Interviewer: The target is large ribosomal subunit protein bL21c from Rhodymeniophycidae: MTYAVLDVSGTQIIVESGKFYDVNHLNANPGDIVHLNRVLFLKGDDNYLVGKPCINSVHVKAIILKHFNNNKVTVFKFKRKKNSRLKKGHRQKLTRIFIQDIIS

The starting nanobody, numbered sequentially along its chain, is: QWQLVESGGGLVQAGGSLRLSCTASGFTLSTEYVGWYRQTAGNEREWVAFILSDGNTYYADSVKGRFTISRDNAKNTVYLQMNSLKPEDTAVYYCATYDDYRPGFYSWGQGTPVTVSS

Modelled complex:
Amino acid sequence: MTYAVLDVSGTQIIVESGKFYDVNHLNANPGDIVHLNRVLFLKGDDNYLVGKPCINSVHVKAIILKHFNNNKVTVFKFKRKKNSRLKKGHRQKLTRIFIQDIIS
Amino acid sequence: QWQLVESGGGLVQAGGSLRLSCTASGFTLSTEYVGWYRQTAGNEREWVAFILSDGNTYYADSVKGRFTISRDNAKNTVYLQMNSLKPEDTAVYYCATYDDYRPGFYSWGQGTPVTVSS
């Protein structure tokens, strides 16, 4: 089984060809094919490659499917004076991608 | 209960053609990402073709130029037209879509076997 570890939009994910992943927003249009070059690790059948920090000979071809917002995350903070809580709504911008190929 | 049902598989000579169908019941395919995958015995499923809700299509390199994915929203059906078939196309073919009711999981059909004889 072949998989790669990518650094995409500030996070690291483990990907396989033919699967969907939600990552932090990418500046690309739905339908675009993008080449993700920040490959940190590649596991092949019998061997592996480790990046320093990236593997120059490997990239990942992905299809941009859509952009959306994640569910709100509520953060409670306690103030030093009375028992007050600040309730913050937080929406994370995400992009769904389809991993077409891991090219080495 | 919603389902995907594949049909149209069978035995065909090398160089021949088949058209596979994937019909949804219980939900609407027109807003979904739909793909075809195939699996040979002892191997992982491999991606074959993919169609977005807007009609954009994508193909694995091994089938590009020979296979065509399409949809008919009025029939709630996605098709895979397979031309110039080769013995290595022999597999069980599955259609799949993203499962909005169970985020992170694909919804799969039963599969339709395709055998290409040399």
């Amino acid at each position: 089984m072949t998989y790669a570890v990518l650094d995409v939009s500030g996070t690291q994910i483990i990907v396989e060809s033919g699967k969907f992943y939600d990552v932090n927003h990418l500046n690309a249009n739905p339908g675009d094919i993008v080449h993700l070059n920040r490959v940190l690790f590649l596991k092949g059948d019998d061997n592996y490659l480790v990046g320093k920090p990236c593997i120059n000979s490997v990239h990942v071809k992905a299809i941009i499917l859509k952009h959306f917002n994640n569910n709100k995350v509520t953060v409670f903070k306690f103030k030093r004076k009375k028992n007050s809580r600040l309730k913050k709504g937080h929406r994370q911008k995400l992009t769904r991608i389809f991993i077409q190929d891991i090219i080495s | 209960q919603w389902q995907l049902v594949e049909s149209g598989g069978g035995l065909v000579q090398a160089g021949g053609s088949l058209r596979l169908s994937c019909t949804a019941s219980g939900f609407t395919l027109s807003t979904e990402y739909v793909g075809w995958y195939r699996q040979t015995a002892g191997n992982e499923r491999e991606w074959v073709a993919f169609i977005l809700s807007d009609g954009n299509t994508y193909y694995a390199d091994s089938v590009k130029g020979r296979f065509t994915i399409s949809r008919d929203n009025a029939k709630n059906t996605v098709y895979l037209q397979m031309n110039s078939l080769k013995p290595e196309d022999t597999a069980v073919y599955y259609c799949a879509t993203y499962d909005d009711y169970r985020p992170g999981f694909y919804s799969w059909g039963q599969g339709t076997p395709v055998t290409v004889s040399s």

Designer: All structures and binding effects here are computed estimates, untested by experiment.

Interviewer: Does the binder edit Y33L improve binding to the target?

Designer: No, it is predicted to make binding worse. Tyr33, in CDR1, lies against the target's Leu65, Lys66 and Arg96. With leucine the binder has no reliable placement, so perhaps a broad ring covers those long side chains better.

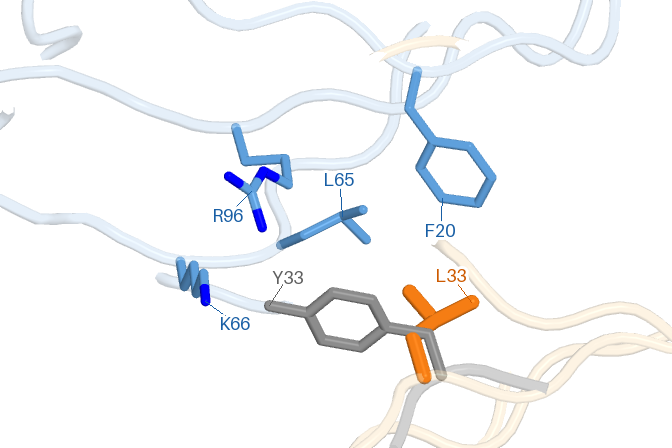
Y33L, with the old side chain gray, the new one orange, and target Phe20, Leu65, Lys66 and Arg96 blue. Throughout, dashed lines are the polar contacts of just the one model drawn; the description keeps to bonds found in a majority of the models.

Interviewer: Would you expect Y98T to loosen this binder's hold?

Designer: No, the modelled hold is about unchanged. In CDR3, Tyr98 rests on target Arg96, whereas threonine meets target Phe20. The binder's Asp100 and Pro103 pick up Arg96, and its Asp61 gains a salt bridge to target Lys61, which may compensate. The parent sequence stays.

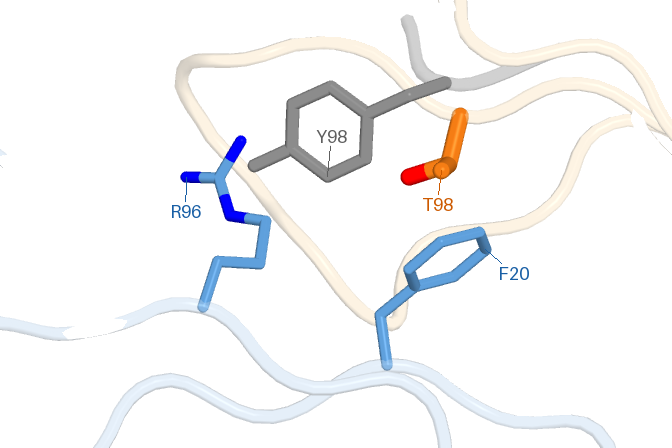
Y98T beside target Phe20 and Arg96.

Interviewer: Is this binder improved by Y98S?

Designer: It appears not; predicted binding hardly changes, and the edit is left out. Serine keeps no lasting target contact, suggesting that the tyrosine's contact with target Arg96 is dispensable.

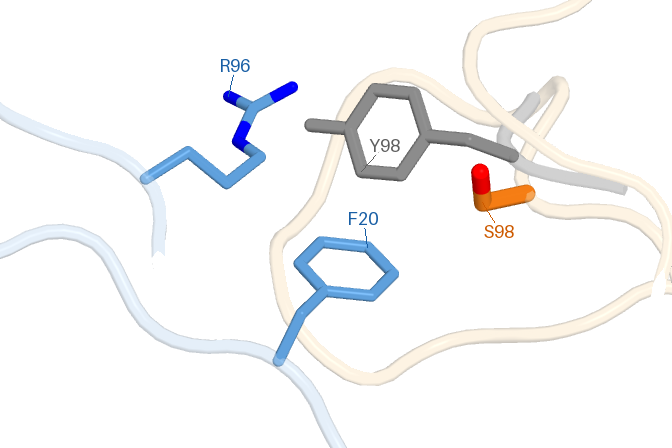
Y98S with target Phe20 and Arg96.

Interviewer: Are Y33F, Y58W, Y59W and Y106T together likely to harm binding?

Designer: Yes, they are predicted to be harmful. In the parent sequence, Tyr58 in CDR2 and Tyr106 in CDR3 hydrogen-bond to the target backbone at Gly31 and Phe20, respectively, while Tyr59's backbone bonds to target Gln100. The new design's position is uncertain, and no single edit can be blamed.

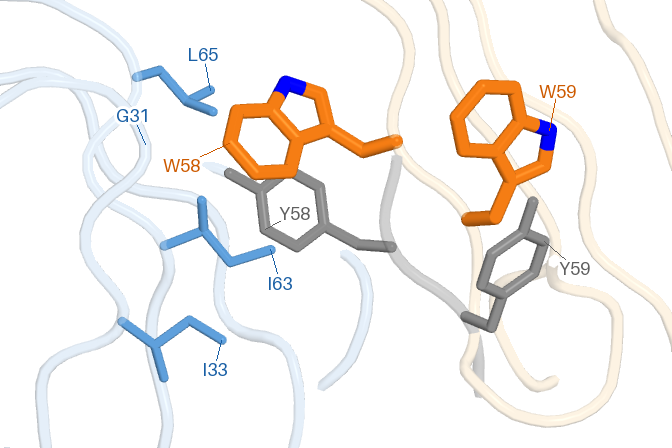
Y58W and Y59W near target Gly31, Ile33, Ile63 and Leu65.

Interviewer: Would swapping the parent sequence for the F50V, L52M, Y59Q, Y106L design improve our hit?

Designer: No, it is a predicted setback. CDR2's Phe50 and Leu52 cover target Leu65, and Phe50 and Tyr106 meet target Phe20. No dependable arrangement emerges afterwards, possibly because removing two rings leaves this hydrophobic patch poorly covered.

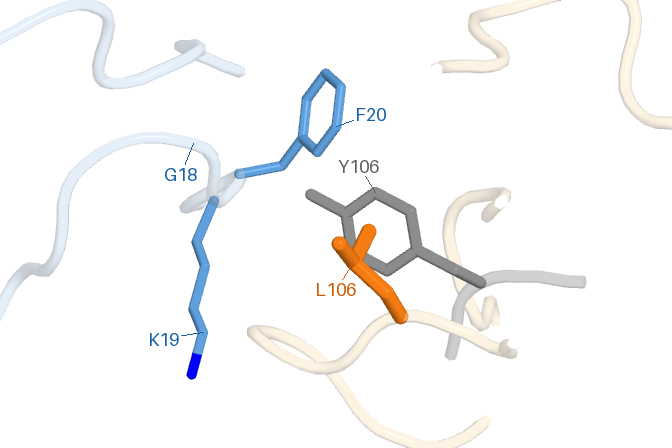
Y106L beside target Gly18, Lys19 and Phe20.

Interviewer: Assess whether N56L damages binding.

Designer: It doesn't; computed binding is stable. Asn56 in CDR2 has no persistent target contact, and leucine only grazes target Gly31, probably burying too little surface to matter. The parent sequence stays.

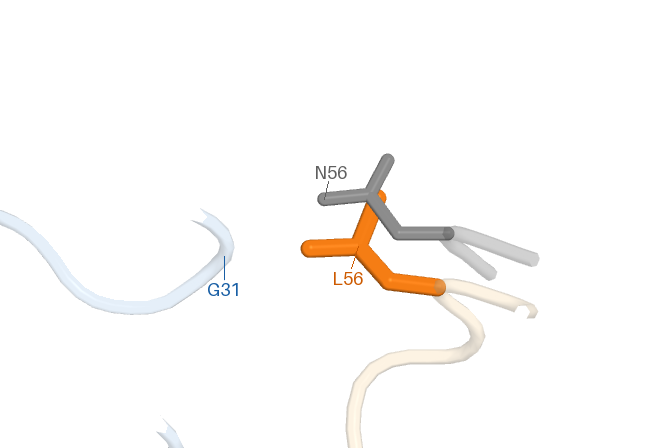
N56L near target Gly31.

Interviewer: Does combining Y33R, Y58R, Y98R and Y106W improve binding?

Designer: No, predicted binding is far worse. Tyr33 and Tyr98 originally touch target Arg96, and Tyr58 lies on target Ile33 and Ile63. The design cannot be placed reliably, but arginines would plausibly bring repulsion to the first spot and unwelcome charge to the second.

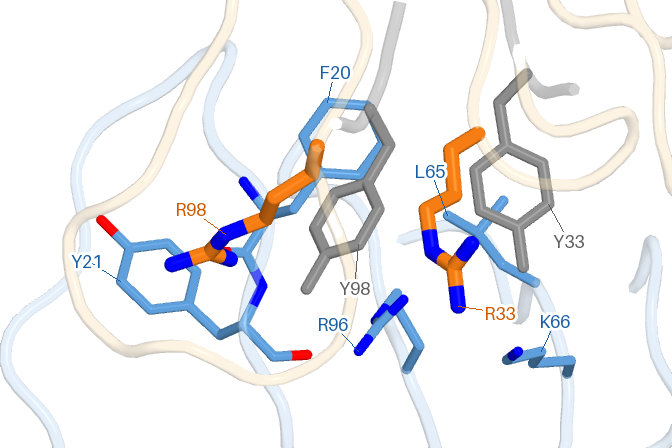
Y33R and Y98R with target Phe20, Tyr21, Leu65, Lys66 and Arg96.

Interviewer: Would you expect N56T with Y98W to loosen the hold?

Designer: No, the modelled hold tightens, and this becomes the parent sequence. Residue 56 still makes no steady contact, while residue 98 moves from target Arg96 to Phe20, a natural partner for tryptophan's large ring. The binder's Tyr33 and Glu44 gain hydrogen bonds to target Arg96 and Thr2, respectively, and Tyr58 reaches target Leu65. The two edits share the credit.

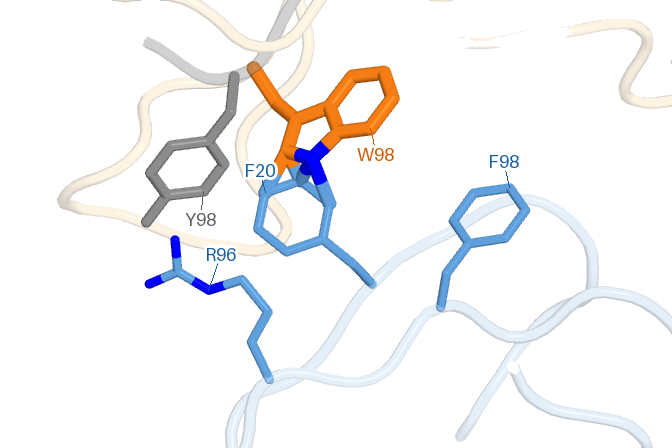
Y98W with target Phe20, Arg96 and Phe98.

Interviewer: Is this binder improved by Y58F, P103E, G104A and Y106L?

Designer: It appears not; predicted binding worsens sharply. Beforehand, Tyr58 covers target Ile63 and Leu65, Pro103 meets target Asp22, and Tyr106 and, faintly, Gly104 touch target Phe20. Glutamate might repel Asp22, but the new contacts are too uncertain to tell.

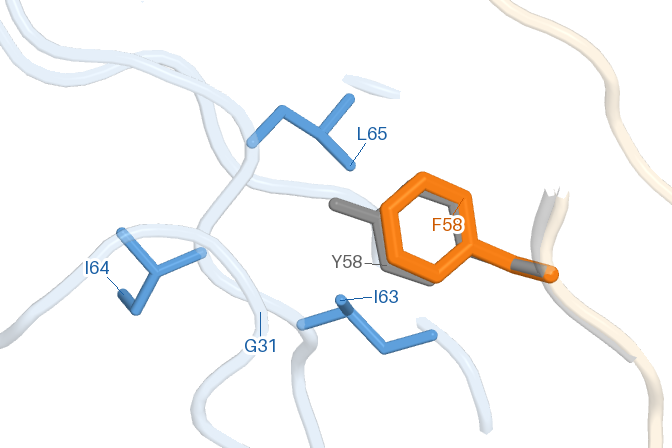
Y58F laid onto the parent sequence's pose, with target Gly31, Ile63, Ile64 and Leu65.

Interviewer: Is Y106V alone likely to be harmful?

Designer: Yes, the prediction is weaker binding. Valine gives up tyrosine's packing on target Lys19 and Phe20 and its backbone hydrogen bond. Elsewhere, binder Glu44 loses its bond to target Thr2 and Pro103 leaves target Asp22, although Leu52 gains target Leu65. The cost may come from this wider shift as much as from the local loss.

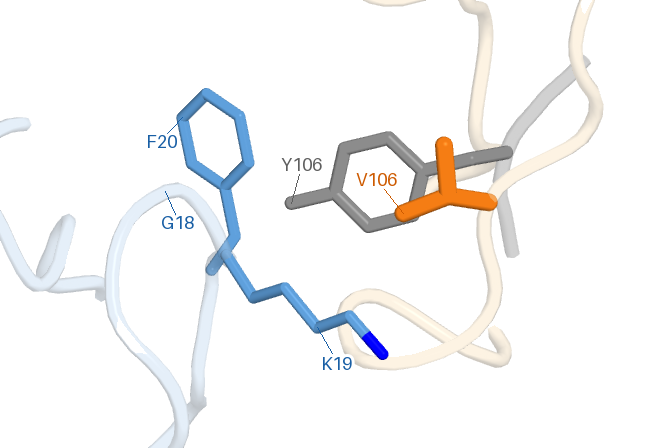
Y106V beside target Gly18, Lys19 and Phe20.

Interviewer: Would switching to the Y33F, F50V, P103A, Y106M design improve our hit?

Designer: No, it is a large predicted setback. Phe33 lacks the hydroxyl for bonding to target Arg96, and binder Asp100 loses its backbone bond there too. Val50 keeps target Phe98 but loses Leu65, Ala103 leaves target Asp22, and Met106 retains only packing against target Phe20. These losses probably add up.

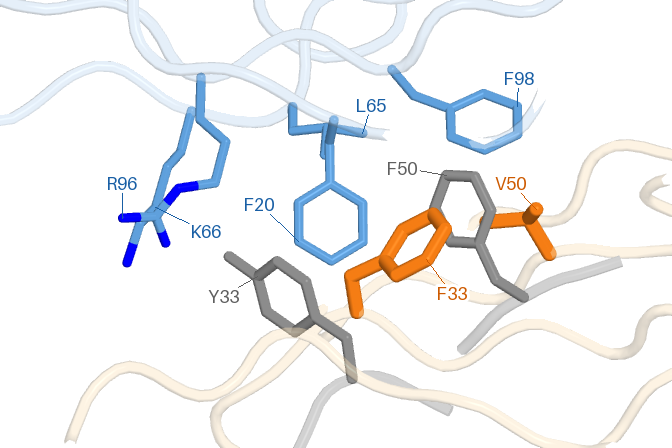
Y33F and F50V with target Phe20, Leu65, Lys66, Arg96 and Phe98.

Interviewer: Assess whether E32Y, W98Y, Y101E and Y106H together damage binding.

Designer: They don't; computed binding is about level, and the parent sequence stays. Residues 32 and 101 have no steady contact before or after, and Tyr98 keeps tryptophan's partner, target Phe20. His106 lets go of target Lys19 and Phe20, so those contacts seem dispensable in this combination.

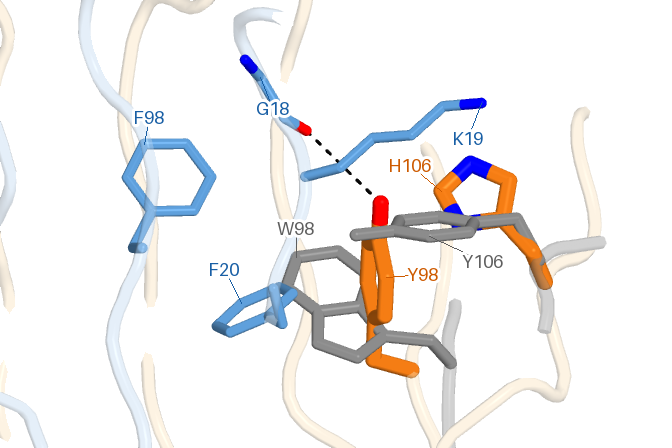
W98Y and Y106H with target Gly18, Lys19, Phe20 and Phe98.

Interviewer: Does the set W98Y, P103G, F105P and Y106E improve binding?

Designer: No, it is expected to make binding far worse. Trp98, Pro103 and Tyr106 collectively cover target Lys19, Phe20 and Asp22, while Phe105 has no regular partner. The design finds no convincing position. Removing one proline and adding another may reshape CDR3.

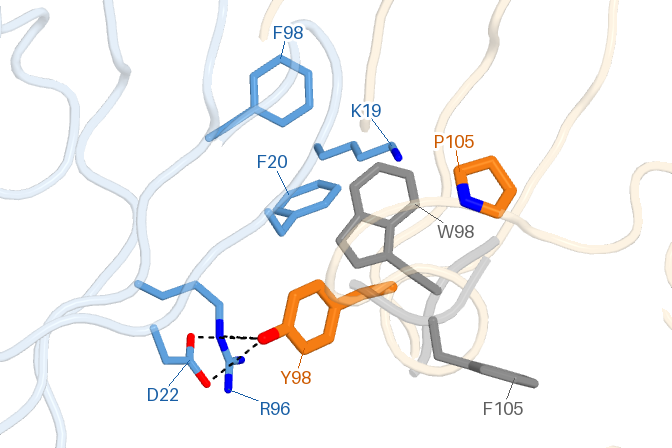
W98Y and F105P with target Lys19, Phe20, Asp22, Arg96 and Phe98.

Interviewer: Would you expect W98M to loosen the hold?

Designer: Yes, the modelled hold loosens. Methionine still touches target Phe20, but a flexible chain may fit it less well than tryptophan's flat ring. In the binder's framework, Glu44 also loses its bond to target Thr2 and nears target Glu16, while Asp61 nears target Asp101, bringing like charges together.

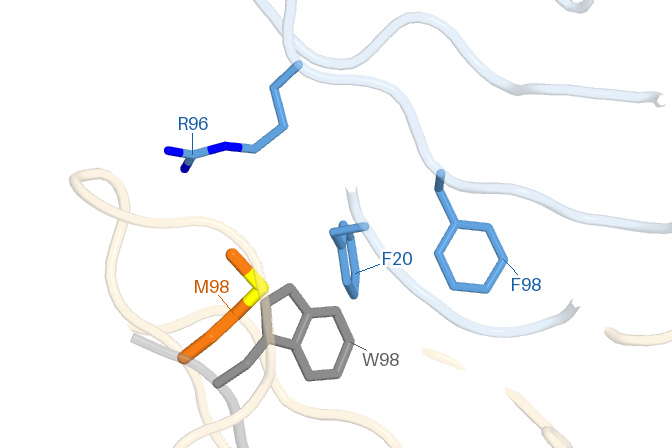
W98M with target Phe20, Arg96 and Phe98.

Interviewer: Is this binder improved by F50W, P103R, G104L and Y106F?

Designer: It appears not; predicted binding is much worse. Phe50 sits against target Leu65 and Phe98, and the three CDR3 residues lie around target Phe20 and Asp22. Bulkier side chains at 50, 103 and 104 might crowd the interface, though there is no trustworthy placement to confirm it.

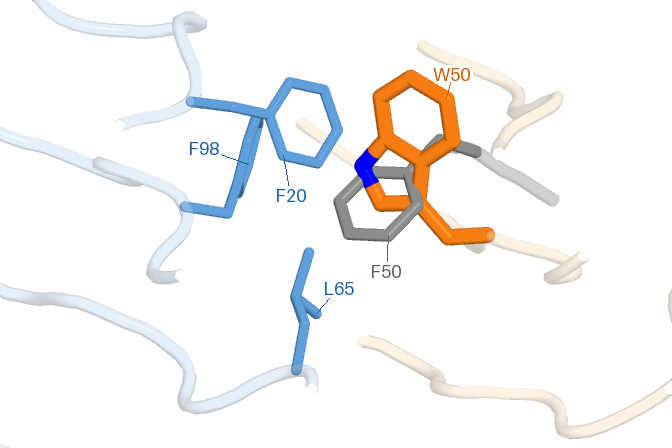
F50W with target Phe20, Leu65 and Phe98.

Interviewer: Are E32F, R102N, G104D and Y106H likely to be harmful?

Designer: No, they are predicted to be beneficial, and all four enter the parent sequence. None of the new residues steadily touches the target, and the old contacts of Gly104 and Tyr106 around target Phe20 disappear, so contacts don't explain the gain. A more negative CDR3 might suit the target's Lys66 and Arg96.

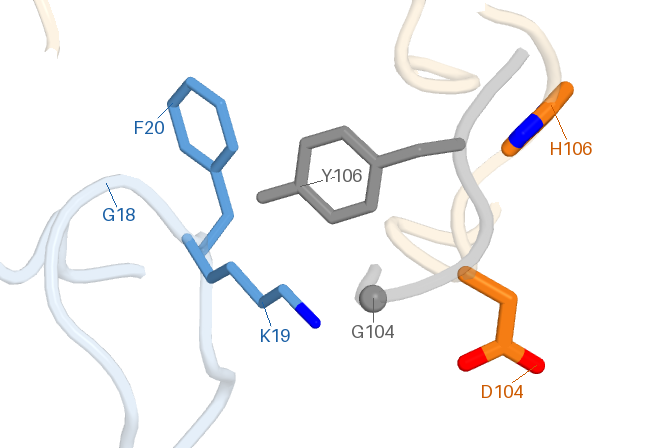
Y106H and G104D near target Gly18, Lys19 and Phe20.

Interviewer: Would swapping the parent sequence for the P103V design improve our hit?

Designer: Yes, it is a predicted improvement, and the edit is kept. Proline touches target Phe20, Asp22 and Arg96, while valine keeps only Phe20 and Arg96. Its small branched side chain may fit those two better, or the loop may benefit from a freer backbone.

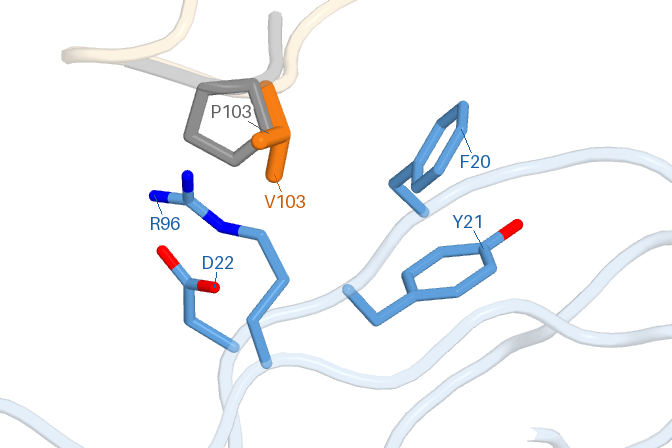
P103V with target Phe20, Tyr21, Asp22 and Arg96.

Interviewer: Which design is best overall?

Designer: The one carrying E32F, N56T, Y98W, R102N, P103V, G104D and Y106H. It has a confidently modelled interface and is predicted to bind far better than the start: QWQLVESGGGLVQAGGSLRLSCTASGFTLSTFYVGWYRQTAGNEREWVAFILSDGTTYYADSVKGRFTISRDNAKNTVYLQMNSLKPEDTAVYYCATWDDYNVDFHSWGQGTPVTVSS

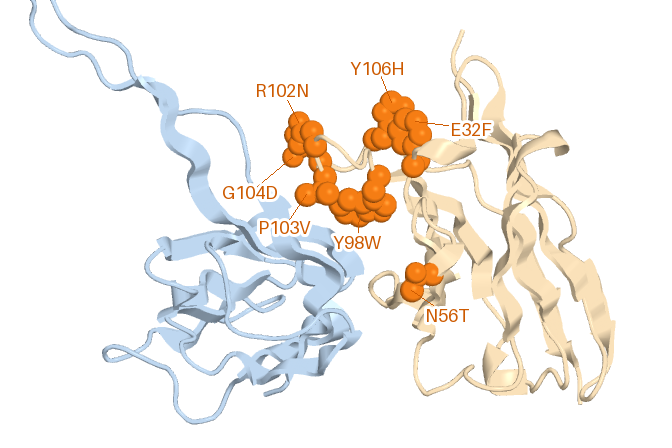
The final complex, target pale blue and binder pale orange, with side chains that differ from the start as orange spheres.

Interviewer: What does this target want from a binder?

Designer: The predictions favor aromatic cover for its hydrophobic strand residues. Binder Tyr33, Phe50 and Trp98, joined by the small nonpolar Val103, gather on target Phe20. Binder Trp47, Phe50 and Tyr58 span target Phe98, Leu65 and Ile63.

They also favor polar partners around that patch. Binder Tyr33 hydrogen-bonds to target Arg96, Tyr37 to the backbone of target Gly18, and Glu44 to target Thr2. Acidic side chains form salt bridges, binder Asp100 with target Lys66 and Arg96, and binder Asp61 with target Lys61.

They disfavor leucine at binder position 33, methionine replacing Trp98, and valine at 106, although histidine there is tolerated alongside other edits. On the evidence of combined edits only, they also argue against resizing Phe50, putting charge at 103, or replacing the interface tyrosines with arginine.